# Nanobody mutations at a thioesterase interface

The target is a thioesterase from Actinomycetes: MDTTTNALGRAAAPAGGKWFSPAQPPEEARIRLFLMPHAGGGAASYRGWNRLLPADIGVQALTLPGRQSRRAEPLAMDWEALLDDLHEALLDNLDDRPYAFFGHCIGAMLAYRLAVRLEDGGDPPPSLLGMSGWAPEGFYQGPPDRKNLSMEQVGELLKGLGAFPEELWSDPDMLELVMPPVIADMRAAMQYEDDGAVVECPLVSYAGQSDPLVVEPDAMAAWPERSRRYLGHNEYPGTHFYIGEHTAAVMSDFARRLIRITDDR

The starting nanobody, numbered sequentially along its chain: QVQLQESGGGLVQAGGSLRLSCAASGSDSTFYEMGWYRQAPGKLRELVAAIDEDGDTRYADSVKGRFTISRDNAKNTVYLQMNSLKAEDTAVYYCNADLMRGFLDYGYWGQGTQVTVSS

Structure prediction before any mutation:
Amino acid sequence: MDTTTNALGRAAAPAGGKWFSPAQPPEEARIRLFLMPHAGGGAASYRGWNRLLPADIGVQALTLPGRQSRRAEPLAMDWEALLDDLHEALLDNLDDRPYAFFGHCIGAMLAYRLAVRLEDGGDPPPSLLGMSGWAPEGFYQGPPDRKNLSMEQVGELLKGLGAFPEELWSDPDMLELVMPPVIADMRAAMQYEDDGAVVECPLVSYAGQSDPLVVEPDAMAAWPERSRRYLGHNEYPGTHFYIGEHTAAVMSDFARRLIRITDDR
Amino acid sequence: QVQLQESGGGLVQAGGSLRLSCAASGSDSTFYEMGWYRQAPGKLRELVAAIDEDGDTRYADSVKGRFTISRDNAKNTVYLQMNSLKAEDTAVYYCNADLMRGFLDYGYWGQGTQVTVSS
Repeated sequence: MDTTTNALGRAAAPAGGKWFSPAQPPEEARIRLFLMPHAGGGAASYRGWNRLLPADIGVQALTLPGRQSRRAEPLAMDWEALLDDLHEALLDNLDDRPYAFFGHCIGAMLAYRLAVRLEDGGDPPPSLLGMSGWAPEGFYQGPPDRKNLSMEQVGELLKGLGAFPEELWSDPDMLELVMPPVIADMRAAMQYEDDGAVVECPLVSYAGQSDPLVVEPDAMAAWPERSRRYLGHNEYPGTHFYIGEHTAAVMSDFARRLIRITDDR
Repeated sequence: QVQLQESGGGLVQAGGSLRLSCAASGSDSTFYEMGWYRQAPGKLRELVAAIDEDGDTRYADSVKGRFTISRDNAKNTVYLQMNSLKAEDTAVYYCNADLMRGFLDYGYWGQGTQVTVSS
């Protein structure tokens, strides 16, 4: 029972409104774009990105439980449950406008699996998927027993890979304030088992040239087999967070493709 | 190091008012969002109010119309004006401030200040 109320005893507010910022798409937007963040990130990671896009593309950015505006909620530790909840929230938010997903890091995996679910369910699929800095096989560099790693062990693995800024690891206060949602998201991602699913919707991939999570081996090369309409791959100087330095270029390329696809003549 | 200093808590009679303040030190950057959360004994911490750097606000339904959040960016300080206080407003109130460094989000918390509303 009580699944219609949150833990605070309130009537069920639109829970989908907490997932996306803004909660409702801009009324004037012709095309909707959902931005899905890196491990530990949320809608704040994408502040200002709307100003880099044509006016007819309306941005909504994702925040998972346990960070930013949702900091009071428990962290999501179960990949399948997280994906279930996100899928439901998305369906409650969608309307009849064309829409797209762009995801970086774990956000790319969420976007890909949402697209698979939407197509399997017979719902209108996204018009375009942007996959940045993450392979469809998931966290392929993890040890054989990666599902059983402690939070501390996951943290050491991430430090050893060099994907996150070094100053984050050297400041104990930052480690205790910032890293829990990062590590929780990575533990959830380690539960993911790739099933090889192929989507019908168009897909374009992006990466940093020196991103340790995807360049050894060339893990981004697996994306062409996961879409019947693969559009190509773009690389930019930088590491796992290359997109912070190349935001405008990535969004310009993605928007151009999205508008072309959604124009019906 | 970023530190948040809360003040203004205390004991007040139902129907009364309090004003909480929280000053952030240790950063020259403007926080993209500041806010107040509260936690009563045996309950989960809940959002009370938040305000972003542009002045846009969010409120819990239970406090709308009674509480007002504001901020002074020059002082990196957030305020919560609490009017028409009720017994159920009794809780420890925590200041929260969020800062973006590069692409990563950093959230800071104060130590909390007790607000007690007597009948």

All structures and effects on binding here are a computer model's estimates, not measurements.

1. Phe103Trp with Asp105Gly, against the starting design: the predicted advantage stays with the start. In CDR3, Phe103 packs against target His38, Phe241 and Ile243 and hydrogen-bonds to His38 through its backbone, while Asp105 rests on target Gln68. The variant cannot be placed reliably. Tryptophan may be too bulky, or glycine may loosen the loop.

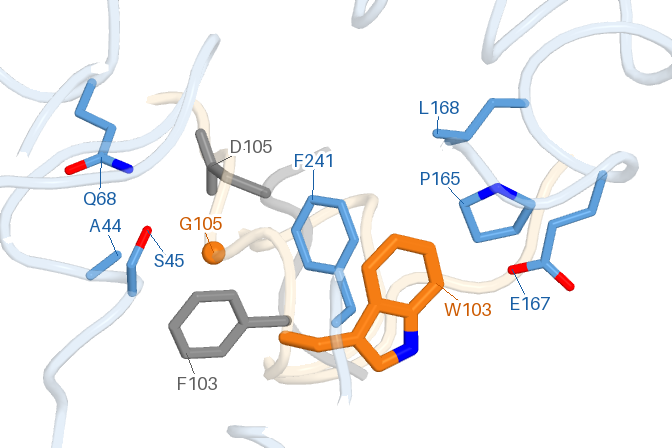
Phe103Trp and Asp105Gly near target Gln68, Leu168 and Phe241, with old side chains gray, new ones orange and target residues blue. Only one of the repeated predictions is pictured each time, with dashes for its possible hydrogen bonds; the discussion ignores those that don't recur across predictions.

2. Should the binder carry Ser29Asp and Glu53Asp, its predicted affinity rises. Position 29 in CDR1 makes no lasting contact either way. In CDR2, the shorter Asp53 keeps the salt bridge to target Arg47 but gives up the glutamate's packing against it. These contacts do not explain the gain. The variant becomes the working design.

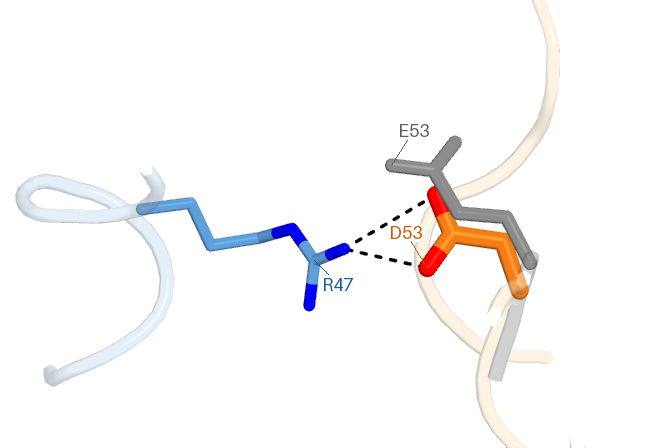
Glu53Asp beside target Arg47.

3. Consider Tyr32Trp, Asp98Tyr and Tyr108Leu. Predicted affinity is much lower than for the working design, and no dependable pose emerges. Tyr32 in CDR1 lies against target Ala44 and Arg47; in CDR3, Asp98 pairs with target Arg71 and Tyr108 packs on target Met174. Losing the charge pair is a plausible cause, though either ring change could contribute.

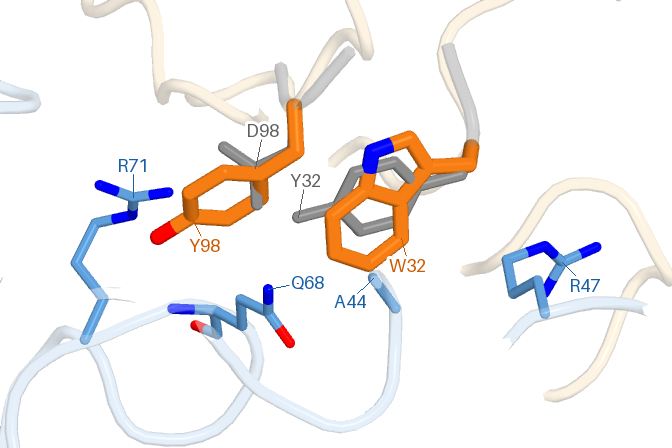
Tyr32Trp and Asp98Tyr, overlaid on the earlier pose, with target Ala44, Arg47 and Arg71.

4. If you make Asp105Gly and Tyr106Arg, predicted binding drops sharply and the pose becomes uncertain. Tyr106 in CDR3 covers target Leu168 and Met174, a greasy surface that probably suits a ring better than a charge. Glycine also removes the side chain that meets target Gln68, so the blame cannot be assigned.

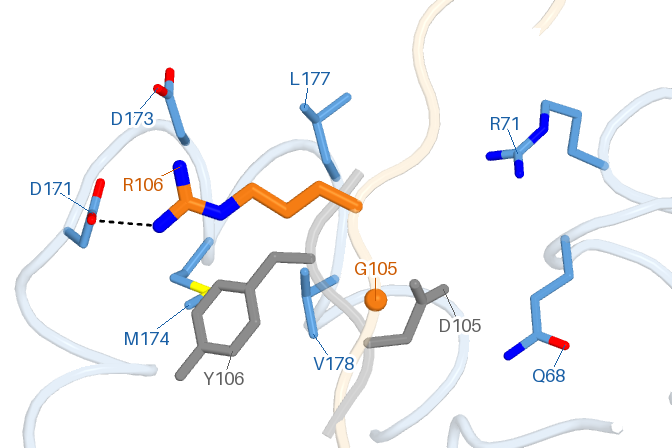
Asp105Gly and Tyr106Arg with target Gln68, Met174 and Val178.

5. Asn96Arg with Asp98Asn, against the working design: a large predicted advantage to the working design. At the base of CDR3, Asn96 grazes target Arg71 and Asp98 forms a salt bridge with it. The variant finds no convincing placement, plausibly because it removes that arginine's acidic partner and puts a positive charge nearby.

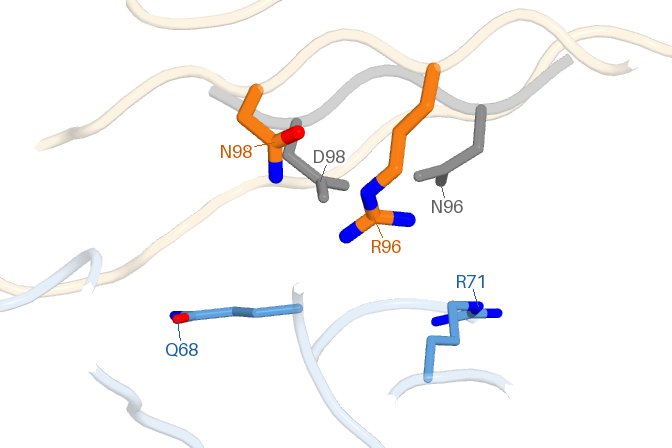
Asn96Arg and Asp98Asn with target Gln68 and Arg71.

6. Should the binder carry Tyr32Gly, Asn96Asp and Leu104Ile, its expected affinity falls steeply, with no trustworthy pose. An acid near target Arg71 looks reasonable. However, glycine strips the ring from target Ala44 and Arg47, and isoleucine reshapes a CDR3 side chain fitted against target His38, Pro165, Leu168 and Phe241. Either could outweigh any electrostatic benefit.

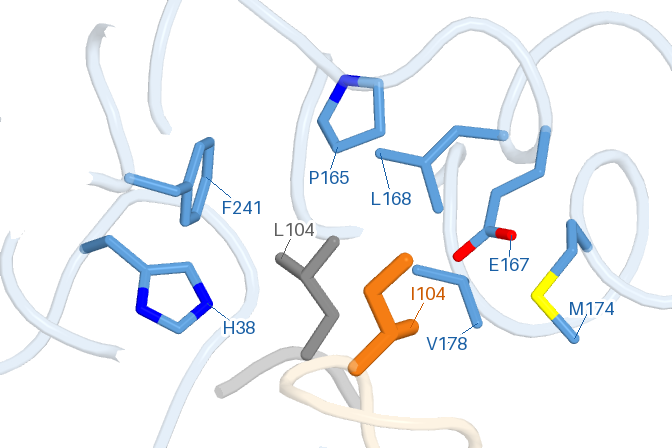
Leu104Ile among target His38, Pro165, Leu168 and Phe241.

7. Consider Asp53Asn and Gly107Tyr. Predicted affinity is lowered. Gly107 in CDR3 only brushes target Arg71, Leu177 and Val178, whereas tyrosine packs against target Arg67 and Arg71 and hydrogen-bonds to the backbone of target Gln68. Meanwhile, neutral Asn53 loses the salt bridge and scarcely reaches target Arg47. That loss may cost more than the ring adds.

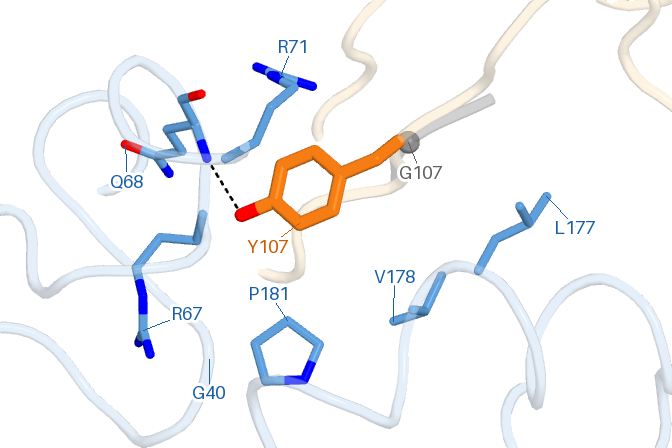
Gly107Tyr with target Arg67, Gln68 and Arg71.

8. If you make Tyr32Asp and Met100Leu, modelled binding goes down. Asp32 trades the ring's packing for a salt bridge to target Arg47. In CDR3, Met100 lay against target Ala44 and Ser45, but the branched leucine only skims Ala44. The pose also shifts, suggesting that an extra charge pair cannot replace a close fit along this helix.

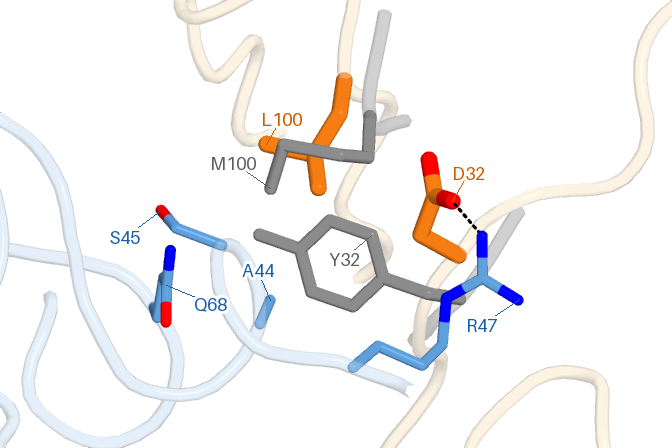
Tyr32Asp and Met100Leu with target Ala44, Ser45 and Arg47.

9. Leu99Glu against the working design: the predicted advantage goes to the variant. Neither side chain holds a contact with the target, but binder Leu104 gains packing on target Phe164. The effect is presumably indirect, perhaps through the shape of CDR3 or its charge. Glu99 is carried forward.

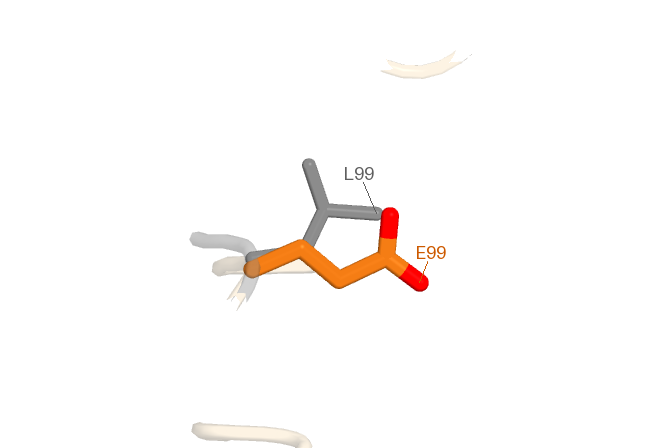
Leu99Glu, with no target residue close enough to be drawn.

10. Should the binder carry Asp105Asn and Gly107Asp, its predicted affinity holds about steady. Asn105 still rests on target Gln68 but loses the aspartate's hydrogen bond. Asp107 packs against target Arg71 and forms a salt bridge with it, and binder Glu33 pairs with it too. Binder Arg58 gains a hydrogen bond to the backbone of target Ser69 but brings a like charge near Arg71. Gains and losses may cancel, and neither mutation is kept.

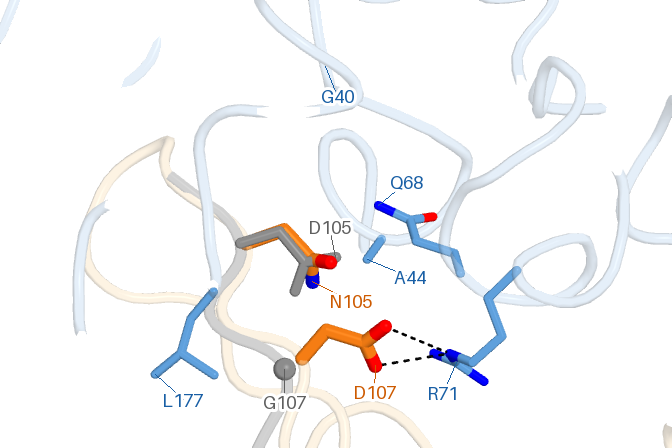
Asp105Asn and Gly107Asp with target Gln68, Arg71 and Leu177.

11. Consider Gly107Asp and Tyr108Ile. Predicted affinity is greatly lowered, and the binder has no settled placement. Because Asp107 was accommodated in the previous design, suspicion falls on position 108. Tyrosine there now packs on target Leu177, and a shorter, branched side chain may not reproduce that fit.

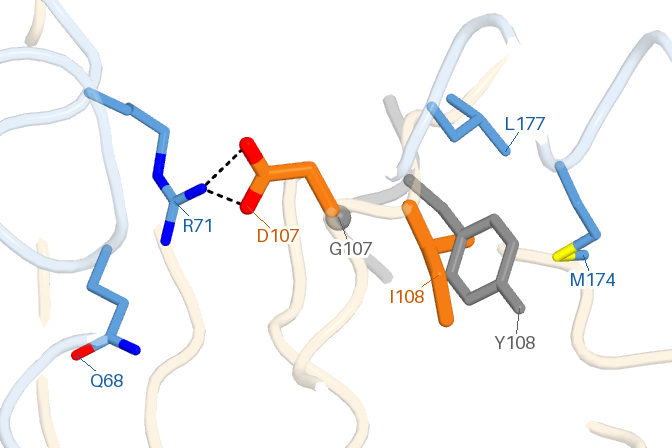
Gly107Asp and Tyr108Ile with target Arg71, Met174 and Leu177.

12. If you make Arg101Asp, Asp105Phe and Tyr106Phe, expected binding falls a long way, leaving no reliable pose. Arg101 in CDR3 has no persistent target contact, and Phe106 retains the ring that met target Met174 and Val178. Phe105 cannot make the aspartate's hydrogen bond to target Gln68 and is the likeliest culprit, although the charge reversal or the lost hydroxyl could matter.

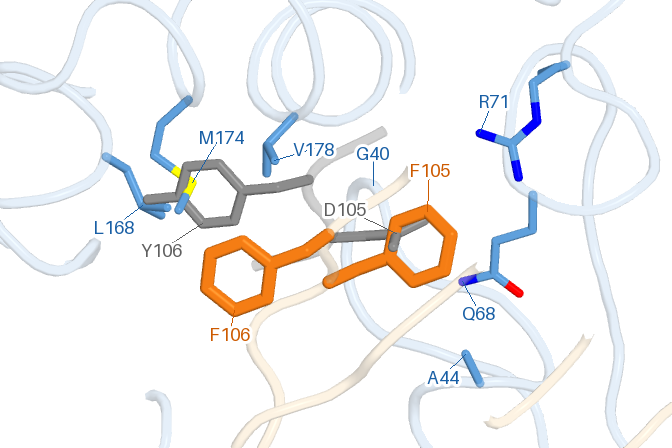
Asp105Phe and Tyr106Phe with target Gln68, Met174 and Val178.

13. Thr30Ile, Phe31Leu and Gly107Asp, against the working design: the prediction favors the variant. The CDR1 positions make no steady contact before or after. Asp107 forms a salt bridge with target Arg71 and a backbone-to-backbone hydrogen bond with target Leu177. Binder Glu33 also pairs with Arg71, though binder Arg58 comes close to that like charge. Binder Gln1 gains packing on target Met174, while Asp105 loses packing on target Gln68 but keeps its hydrogen bond. Asp107 is the visible contributor, but the CDR1 mutations may help indirectly. All three are carried forward.

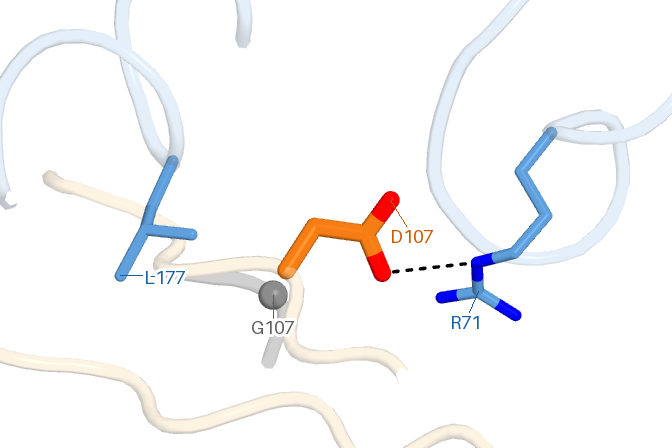
Gly107Asp with target Arg71 and Leu177.

14. Should the binder carry Tyr32Lys and Asp53Gly, its predicted affinity plunges and the pose is unresolved. Tyr32 packs on target Ala44 and Arg47, and Asp53 pairs with Arg47. The mutations remove both ring and acid and introduce a positive charge that the arginine would probably repel.

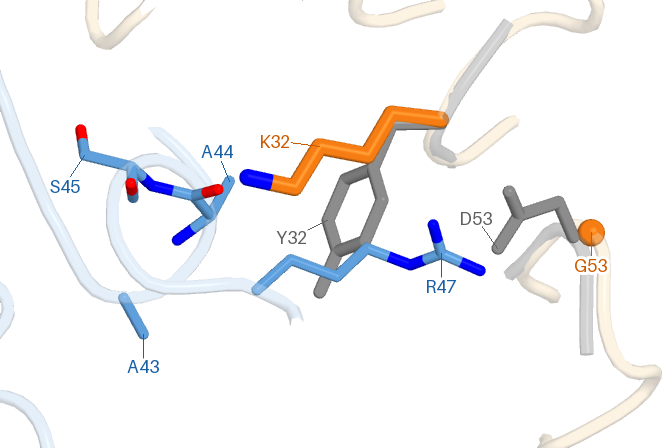
Tyr32Lys and Asp53Gly, overlaid on the earlier pose, with target Ala44 and Arg47.

15. Consider Arg58Ile, Phe103Arg and Asp107Ser. Computed affinity is far lower, with no credible pose. Replacing Arg58 in CDR2, which lies on target Ser69, might relieve repulsion with target Arg71, but Ser107 forfeits a salt bridge to that same arginine. Arg103 also puts a charge where phenylalanine nestles among target His38, Phe241, Ile243 and Gly244. Either of the last two changes could dominate.

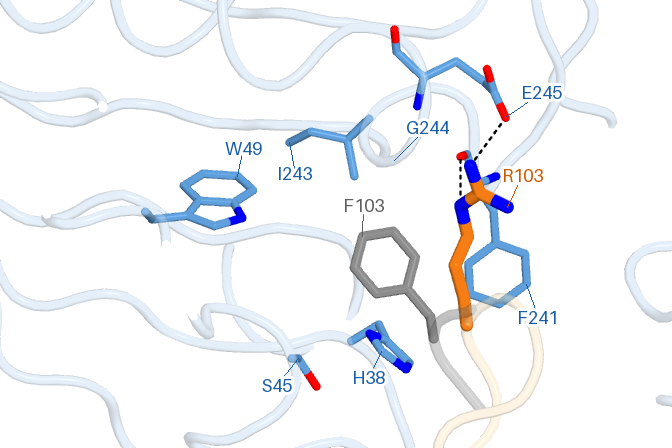
Phe103Arg with target His38, Phe241, Ile243 and Gly244.

16. If you make Asp105Arg alone, predicted binding drops heavily and the binder can no longer be placed with confidence. This isolates the residue that hydrogen-bonds to target Gln68. A long, positive side chain probably suits neither the space nor a surface bearing target Arg47 and Arg71.

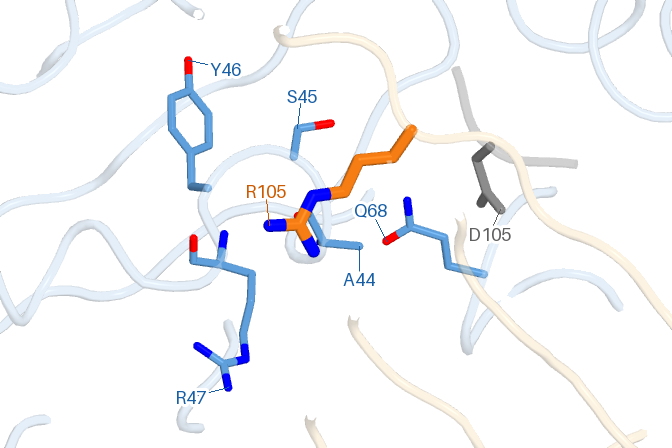
Asp105Arg with target Ala44, Arg47 and Gln68.

17. Asp107Glu against the working design: the working design keeps the predicted advantage. Glutamate retains the salt bridge to target Arg71 and the backbone bond to target Leu177, and adds packing on Arg71. Binder Arg58 no longer crowds that arginine. The contacts do not account for the loss, though the longer side chain may cost more to hold in place.

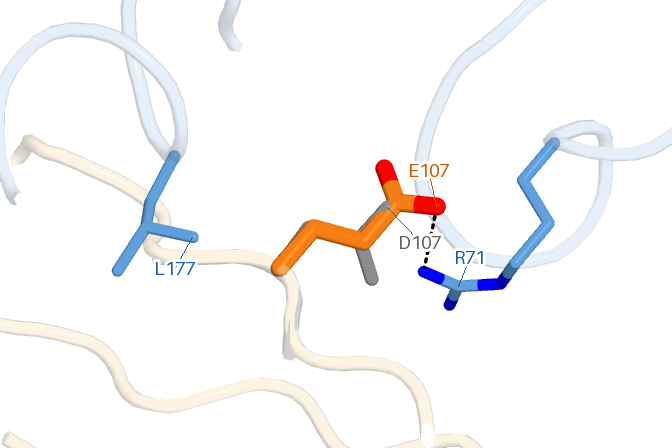
Asp107Glu with target Arg71 and Leu177.

The best overall is design 13, carrying Ser29Asp, Thr30Ile, Phe31Leu, Glu53Asp, Leu99Glu and Gly107Asp. It is predicted to bind far better than the start, although its modelled interface is only moderately confident.

Its sequence: QVQLQESGGGLVQAGGSLRLSCAASGSDDILYEMGWYRQAPGKLRELVAAIDDDGDTRYADSVKGRFTISRDNAKNTVYLQMNSLKAEDTAVYYCNADEMRGFLDYDYWGQGTQVTVSS

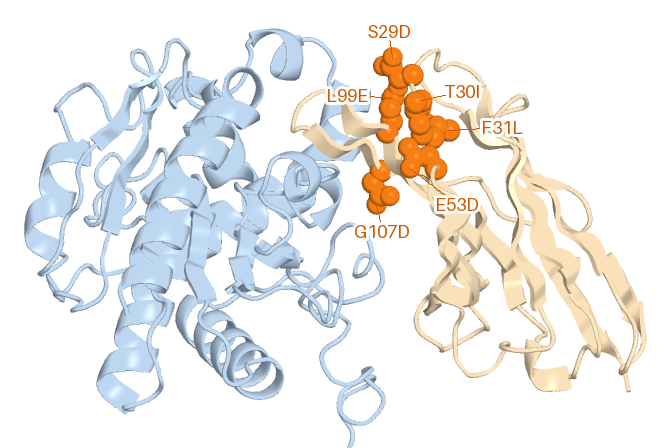
The final complex, with the target pale blue, the binder pale orange and side chains that differ from the start as orange spheres.

For this target, the predictions favor acids facing its exposed arginines. Target Arg47 pairs with binder Asp53 and Asp54. Target Arg71 pairs with binder Glu33, Asp98 and Asp107, supported by binder Tyr37, Asn96 and Trp109. Length matters as well as charge: aspartate is preferred to glutamate at 107, and possibly at 53. Binder position 105 appears to need a small polar side chain facing target Gln68, preferably aspartate.

Around these polar contacts, the predictions favor keeping the existing rings and hydrophobic side chains. Binder Phe103 sits against target His38, Phe241, Ile243 and Gly244. Binder Leu104, Tyr106 and Tyr108 together cover the helical patch of target Met174, Leu177 and Val178, while binder Tyr32 and Met100 meet target Ala44. These positions were only mutated in combination, so their individual importance is inferred.

The changes to avoid, on these predictions, are removing the acids, adding positive charge near the target's arginines or Gln68, and charging or resizing the packed rings. Positions without direct contact, such as binder 99, remain worth exploring, since a mutation there can also improve predicted binding.